The most distinctive residue of this site is an asparagine near the end of a helix on a STAS domain-containing protein from Bacillaceae, because two neighboring residues of the binder's longest loop reach it through their own backbone. The target chain, which may be one domain of a longer protein, reads: MGKLYDITLQDEKDTVYVKVSGFIKEEDAKVYLSEFQTMVNTINPSSYKLIVDAREQEPVEKKVMGDIIAVLNLYLRAKFKKLVIVNPNSEILKKQVENCVKEVNFKGTFVGSLEEAYNL

The binder is an antibody Fv, numbered sequentially along each chain. The starting design, and first template, reads: VH: EVQLLESGGGLVQPGGSLRLSCAASGFTYNPEVAAWVRQAPGKGLEWVSRIIIKTKVTHYADSVKGRFTISRDNSKNTLYLQMNSLRAEDTAVYYCAGNGLEPDDEFIPGRLLYLPHWGQGTLVTVSS VL: DIQMTQSPSSLSASVGDRVTITCRASQSIIDNLAWYQQKPGKAPKLLIYKASLLQTGVPSRFSGSGSGTEFSLTISGLQPDDFATYYCQQVFSKLWTFGQGTKVEIK

This is the structural model for those sequences.
């Protein structure tokens, strides 16, 4: 299994690009939150688009759902110029995320492809 | 205690080159953002350049773009400013400045862009 | 570029006075503003970040306010140590800019 997440500052595109792959566990989510917060502390996110590419992410255990909620809230608190999620290929994860979105009243845009995400 | 120490300033002729160094010590964690700020004699502060250390993303003021290059040697914990094609208007005291994470840091977007740590400055004089 | 204009350029005040310095941005920077103090021959010292948050170790007589395009630094009960030049700086854009400075002098 490759790297579970990667956070890239694409400064020439005013974009923070996150790719999430595989099965995220509770400890992975906590490390991710810390690394994402550090990245956001080094930029003014109101000038950047956030793209979260979840296409290769797999479903999470029930105990990780609280961490998904924490991540979605962090994305909102950062106040990015635009907040775009590329839908998971996994239908199970997509449903899990939809439930968290409702609970958080998440305002991000969901798209079907990476190309669409960059075009918004 | 965070300490920043600039060196490499001096007298140089117009069109010349100079490299400034800034040695850093005392950060609890590795520094995250570093910058150069200059002040011409009797004038205000002018931002010159910054680097986001982990990503190596750099930005420059328009007045120096194409002539100056910011870089960092992470193994030596040293920031550099390579200054080429120097002009009389580049005459200034050059400060290095930076920021890094603290224990129990709270999430404040952009917090590391503010500069709590400064060196004492090094004078660059560009004159014929 | 985002231009930062300070007012006044200089002022004279006595110990114990309340002093207010203003900073205007040429476009909205939301709250992405810092205030620095500088004494002759010394490096600048960060006082306020994010428009209103006090940097660790800075006396509470300093306060910052404002958002958008208009900002203020207030010193309540001026002390001898406060005679210095003050600069605002925006960190909203990738191209940072400082105000021209405000010199606070003994009356």

Every effect on binding described here comes from a computed interface score, and the structures are models too; nothing is measured. The asparagine is target N41, paired with the backbones of VH R111 and L112 in CDR-H3. Nearby, VH F107 lies across target Q37, V40, L74, R77 and A78. At the other edge, VL K94 forms salt bridges with target D11 and D14.

The first variant carries T to L at VH position 55, in CDR-H2. Its predicted affinity is essentially unchanged, and the template stays. T55 rests against target L9; L55 keeps that contact and adds M39, while VH H59 also touches D11. The extra nonpolar contact seems to bring no net gain.

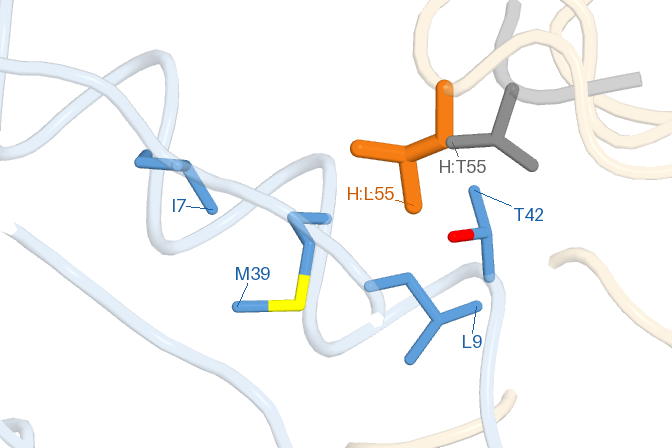
VH T55L, with the old side chain in gray, the new one in orange and target residues I7, L9, M39 and T42 in blue. The close-ups each come from a single predicted structure, whose polar contacts are dashed; the discussion ignores those that don't recur across predictions.

Next comes E to R at VH position 32, in CDR-H1. In silico the variant performs on a par with the template, which is kept. Both side chains make only marginal contact with target T38 and T42, so even a reversal of charge probably has little to act on.

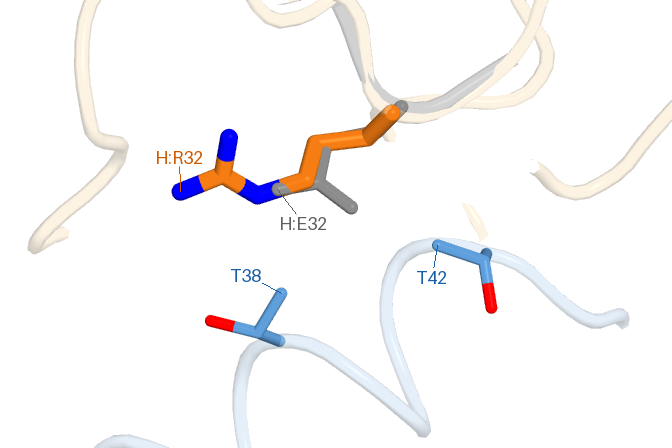
VH E32R beside target residues T38 and T42.

The following variant has F to E at VH position 107, in CDR-H3. It underperforms the template in silico and is not carried forward. E107 gains a hydrogen bond to target N41 but retains only Q37 from the broad contact made by F107, losing V40, L74, R77 and A78. VH K54 picks up T38 as VH L101 lets it go. A likely reason is that a charged side chain is a poor substitute for an aromatic one on a largely nonpolar surface.

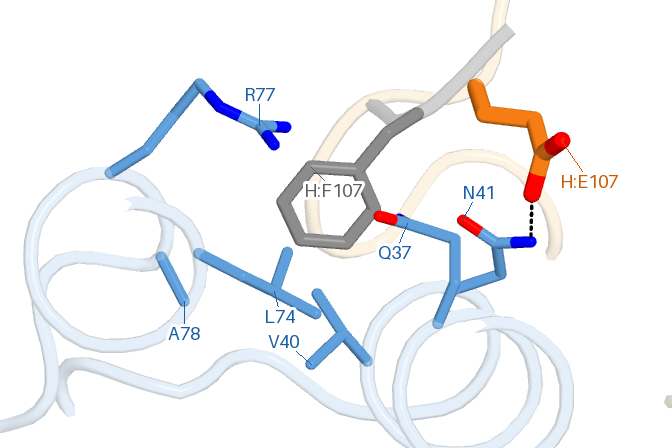
VH F107E, shown with target residues Q37, V40, N41, L74, R77 and A78.

A variant with G to Y at VH position 110, also in CDR-H3, is tested next. The predicted effect is strongly negative, so the template stands. G110 pairs through its backbone with the backbones of target V40 and I43. Y110 loses both hydrogen bonds and lies against N44 and P45 instead. The large side chain probably cannot fit while the backbone keeps its place.

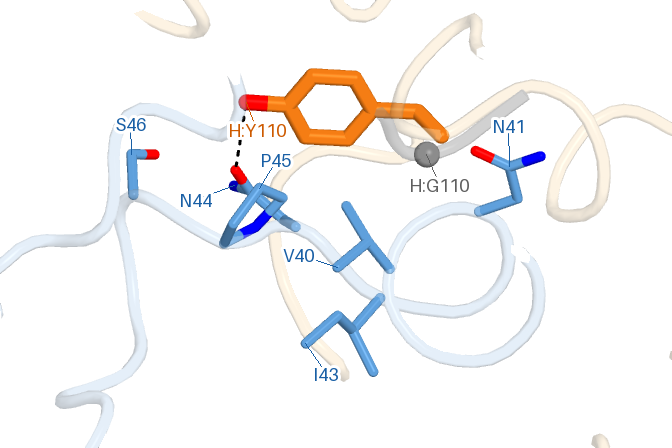
VH G110Y, shown with target residues V40, N41, I43, N44, P45 and S46.

Three VH mutations are then combined: T to V at position 55, G to N at position 110 and L to Y at position 113. Predicted affinity decreases greatly, and the template is retained. V55 still touches target L9, and N110 keeps the backbone pairing with V40 and I43 while adding contact with N44. Y113 gives up N44, stays on T42 and I43, and hydrogen-bonds to the T42 backbone. VH R111 also gains contact with N41. These contacts do not explain the drop, and the blame cannot be assigned to any one mutation.

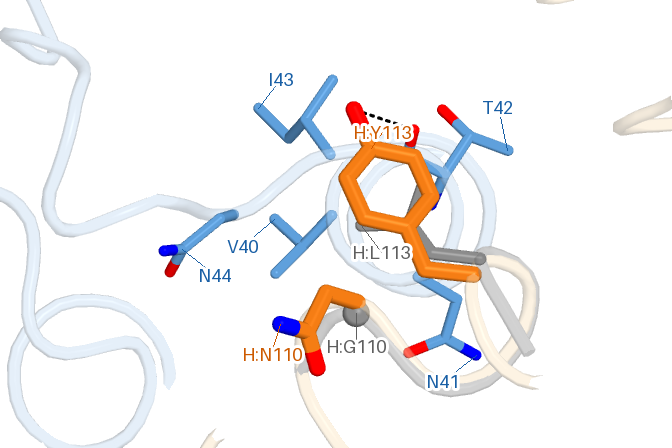
VH L113Y and G110N, shown with target residues V40, N41, T42, I43 and N44.

In the light chain, the next variant has I to K at VL position 30, in CDR-L1. The predicted effect is neutral, and the template does not change. Isoleucine and lysine alike only graze target S46, so this position appears to sit at the margin of the interface.

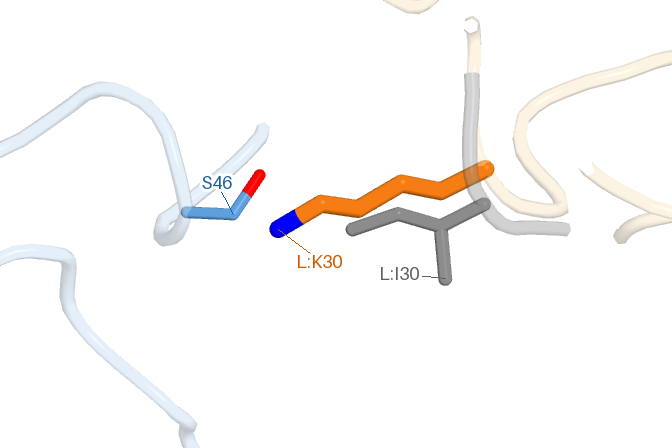
VL I30K beside target residue S46.

Back in CDR-H3, a variant carries R to P at VH position 111. It falls far short of the template in silico and is dropped. R111 shares a backbone hydrogen bond with target N41; P111 loses it and keeps only slight contact. VH L101 also leaves T38, and VH F107 leaves V40 and A78, although VL K94 gains Y48. Proline is rigid and has no amide hydrogen, which may be why the loop no longer pairs here.

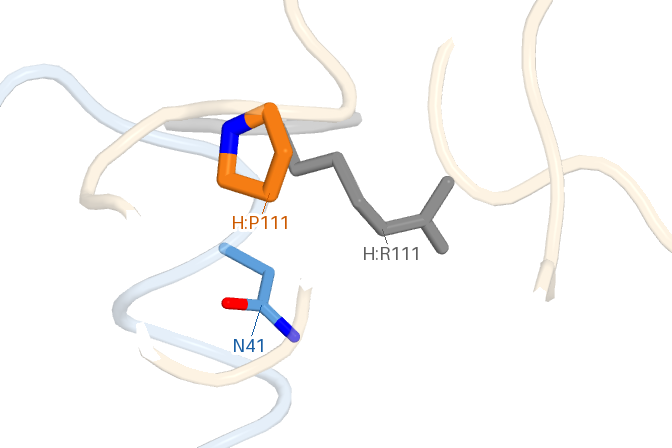
VH R111P beside target residue N41.

The neighboring position is tested with I to Q at VH position 108. Predicted affinity holds level, and the template remains. I108 has only slight contact with target N41, whereas the backbones of Q108 and VH E106 each gain a hydrogen bond to it. Why these additions bring no predicted benefit is not clear from the contacts.

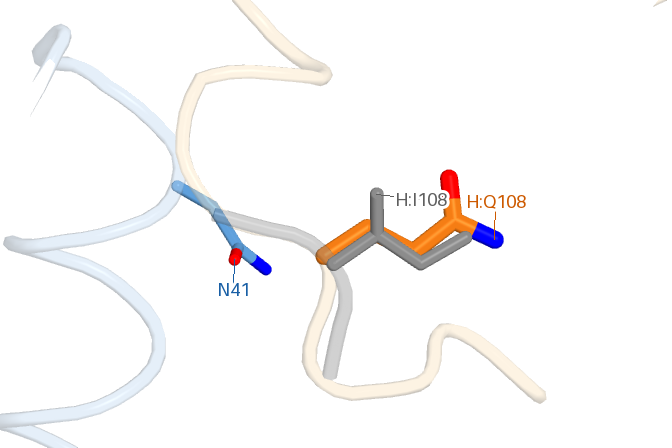
VH I108Q beside target residue N41.

The same position then receives a different residue, I to Y at VH position 108. This variant underperforms in silico, leaving the template in place. The backbone of Y108 hydrogen-bonds to target N41, just as that of Q108 does, so this bond cannot account for the difference. The bulk of tyrosine may be less welcome, though the contacts do not show it.

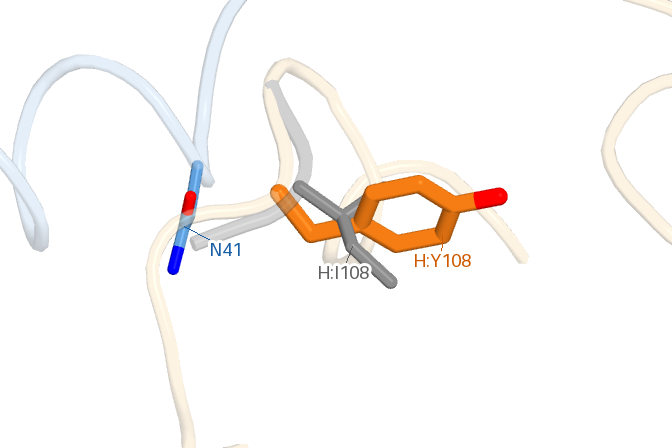
VH I108Y beside target residue N41.

Another variant joins I to S at VH position 108, L to F at VH position 112 and N in place of K at VL position 94. The predicted effect is strongly negative, and none of the three is kept. S108 has no steady contact. F112 touches target T42 but loses N41, including the backbone pairing, and VH L101 leaves T38. N94 only skims N41, giving up the salt bridges to D11 and D14. Losing the positive charge opposite two acidic residues is a plausible contributor, but the mutations are not separated here.

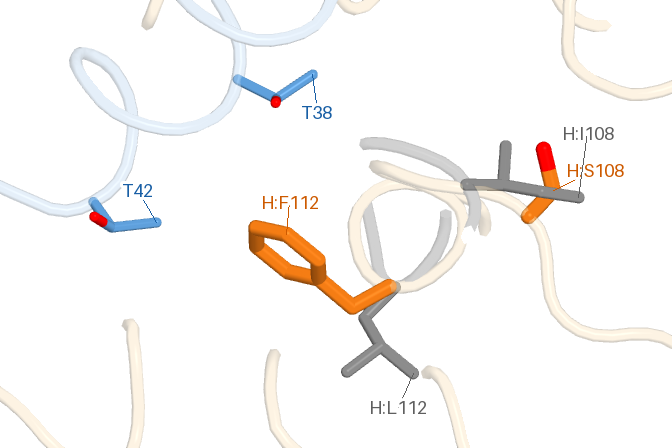
VH L112F and I108S beside target residues T38 and T42, with the old binder laid onto the new pose.

The next combination is L to I at VH position 112, N to E at VL position 32 and F to Y at VL position 92. Predicted affinity decreases greatly, and the template is unchanged. I112 keeps the contacts of L112 with target N41 and T42. E32 now rests on N44, and Y92 holds its backbone hydrogen bond to N44 while adding S47. Elsewhere, VH V33 loses T42, and VH T55 and V57 lose L9. The heavy chain's grip on this edge loosens, but which mutation is responsible remains open.

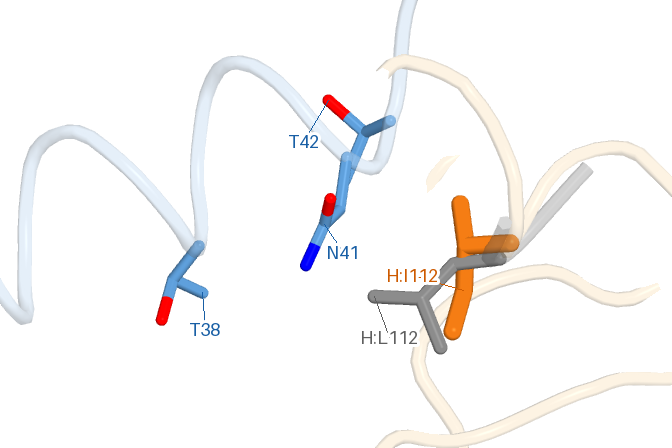
VH L112I, shown with target residues T38, N41 and T42.

One of those mutations is then tested alone: F to Y at VL position 92, in CDR-L3. The variant matches the template in silico, and the template stays. The bond to target N44 comes from the binder's backbone and survives the change, which probably explains the tolerance. On its own, then, this mutation does not account for the preceding triple variant's decline.

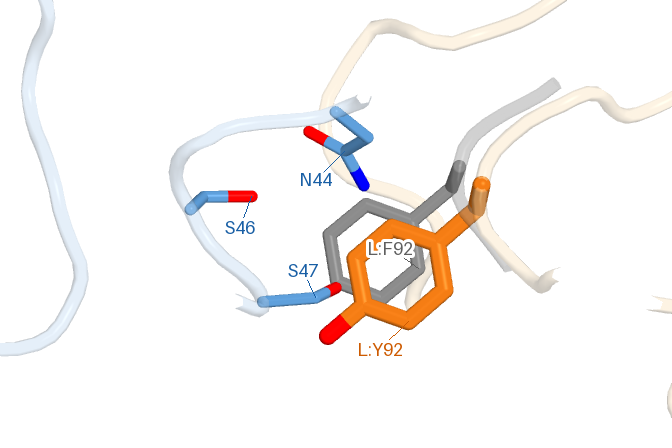
VL F92Y, shown with target residues N44, S46 and S47.

Position 107 of VH returns with F to P. The predicted effect is negative, and the template is kept. P107 touches only target Q37, losing V40, L74, R77 and A78, and VH L101 loses T38. Proline is nonpolar but small and not aromatic, so it likely covers too little of this surface.

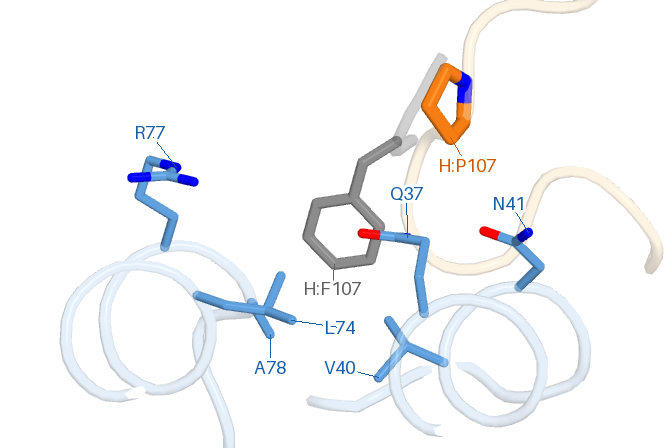
VH F107P, shown with target residues Q37, V40, N41, L74, R77 and A78.

The next variant has L to F at VH position 112, this time alone. It outperforms the template in silico and becomes the new template. F112 keeps both the backbone pairing with target N41 and the contacts with N41 and T42, while VH L101 loses T38. The larger aromatic side chain may offer more nonpolar surface. In the earlier triple variant the same mutation came with a loss of the N41 pairing, so its partners, or the combination, are the likelier source of that decline.

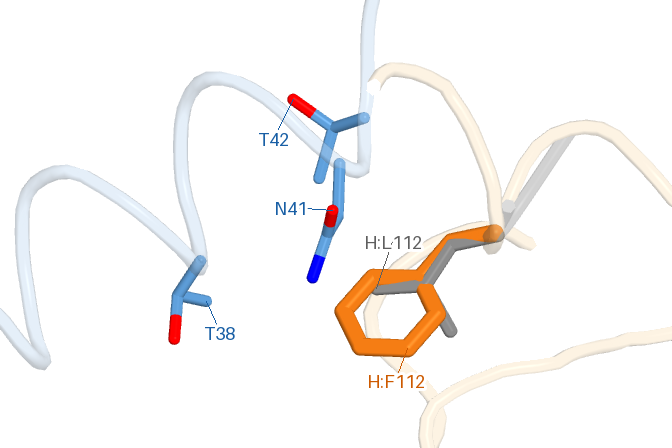
VH L112F, shown with target residues T38, N41 and T42.

From this template, F to Q is made at VH position 112. Predicted affinity decreases greatly, so F112 stays. Q112 preserves the backbone pairing with target N41 and still touches N41 and T42, while VH E32 loses T38. With the main contacts alike, the likely difference is polarity: glutamine replaces an aromatic, nonpolar side chain.

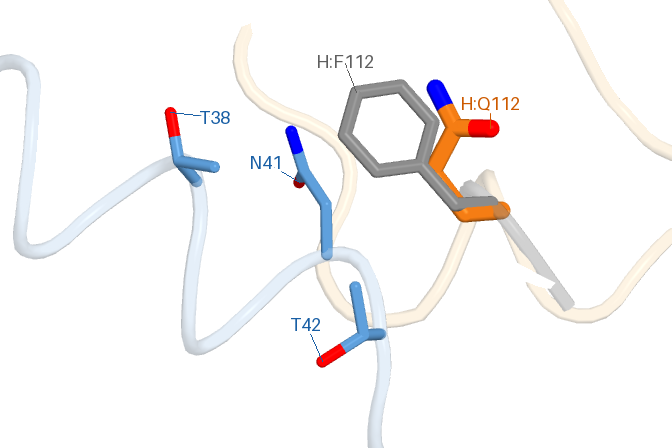
VH F112Q, shown with target residues T38, N41 and T42.

Three mutations are now added to the template together: F to W at VH position 107, R to Y at VH position 111 and N to L at VL position 32. The predicted effect is positive, and all three are carried forward. W107 keeps every target contact of F107 and adds hydrogen bonds to the Q37 backbone and to N41. Y111 retains its backbone pairing with N41 but not the side-chain packing there. L32 settles on N44, which N32 only brushed, and VH P109 loses A78. Tryptophan's larger, aromatic surface with a polar N–H suits its new contacts, but the gain belongs to the set.

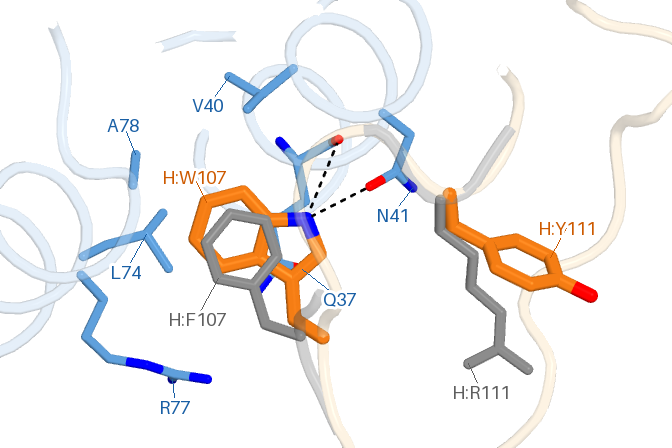
VH F107W and R111Y, shown with target residues Q37, V40, N41, L74, R77 and A78.

This variant is the best design overall, with a predicted affinity far above that of the starting design. It differs from the start by L112F, F107W and R111Y in VH and N32L in VL, and reads: VH: EVQLLESGGGLVQPGGSLRLSCAASGFTYNPEVAAWVRQAPGKGLEWVSRIIIKTKVTHYADSVKGRFTISRDNSKNTLYLQMNSLRAEDTAVYYCAGNGLEPDDEWIPGYFLYLPHWGQGTLVTVSS VL: DIQMTQSPSSLSASVGDRVTITCRASQSIIDLLAWYQQKPGKAPKLLIYKASLLQTGVPSRFSGSGSGTEFSLTISGLQPDDFATYYCQQVFSKLWTFGQGTKVEIK

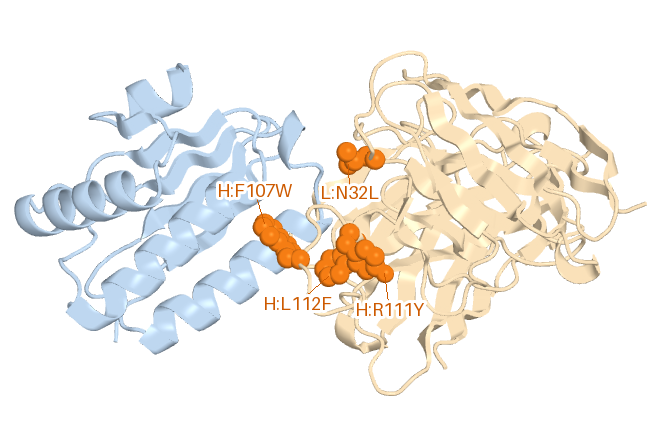
The whole final complex, with the target in pale blue, the binder in pale orange and the side chains that differ from the start as orange spheres.

The predictions favor a binder that centers CDR-H3 on target N41. VH position 107 calls for a broad aromatic side chain over Q37, V40, L74, R77 and A78; glutamate and proline both lose most of that surface, while tryptophan's benefit is seen only alongside other mutations. VH position 112 favors phenylalanine over leucine, and glutamine is to be avoided. At VH position 111 the backbone pairing with N41 matters more than the side chain: arginine and tyrosine both allow it, and proline does not. Glycine is the safest choice at VH position 110, since tyrosine there is strongly unfavorable and asparagine appears only in a failing combination. VH position 108 accepts glutamine but not tyrosine.

Around this center, a lysine at VL position 94 suits the acidic D11 and D14, though its replacement is tested only in company. A nonpolar leucine at VL position 32 is compatible with N44, again without separate proof. VH positions 32 and 55 and VL positions 30 and 92 tolerate the single changes tried, so they offer little predicted leverage. The main things to avoid are lost backbone pairing in CDR-H3 and polar or undersized side chains where it meets the nonpolar surface.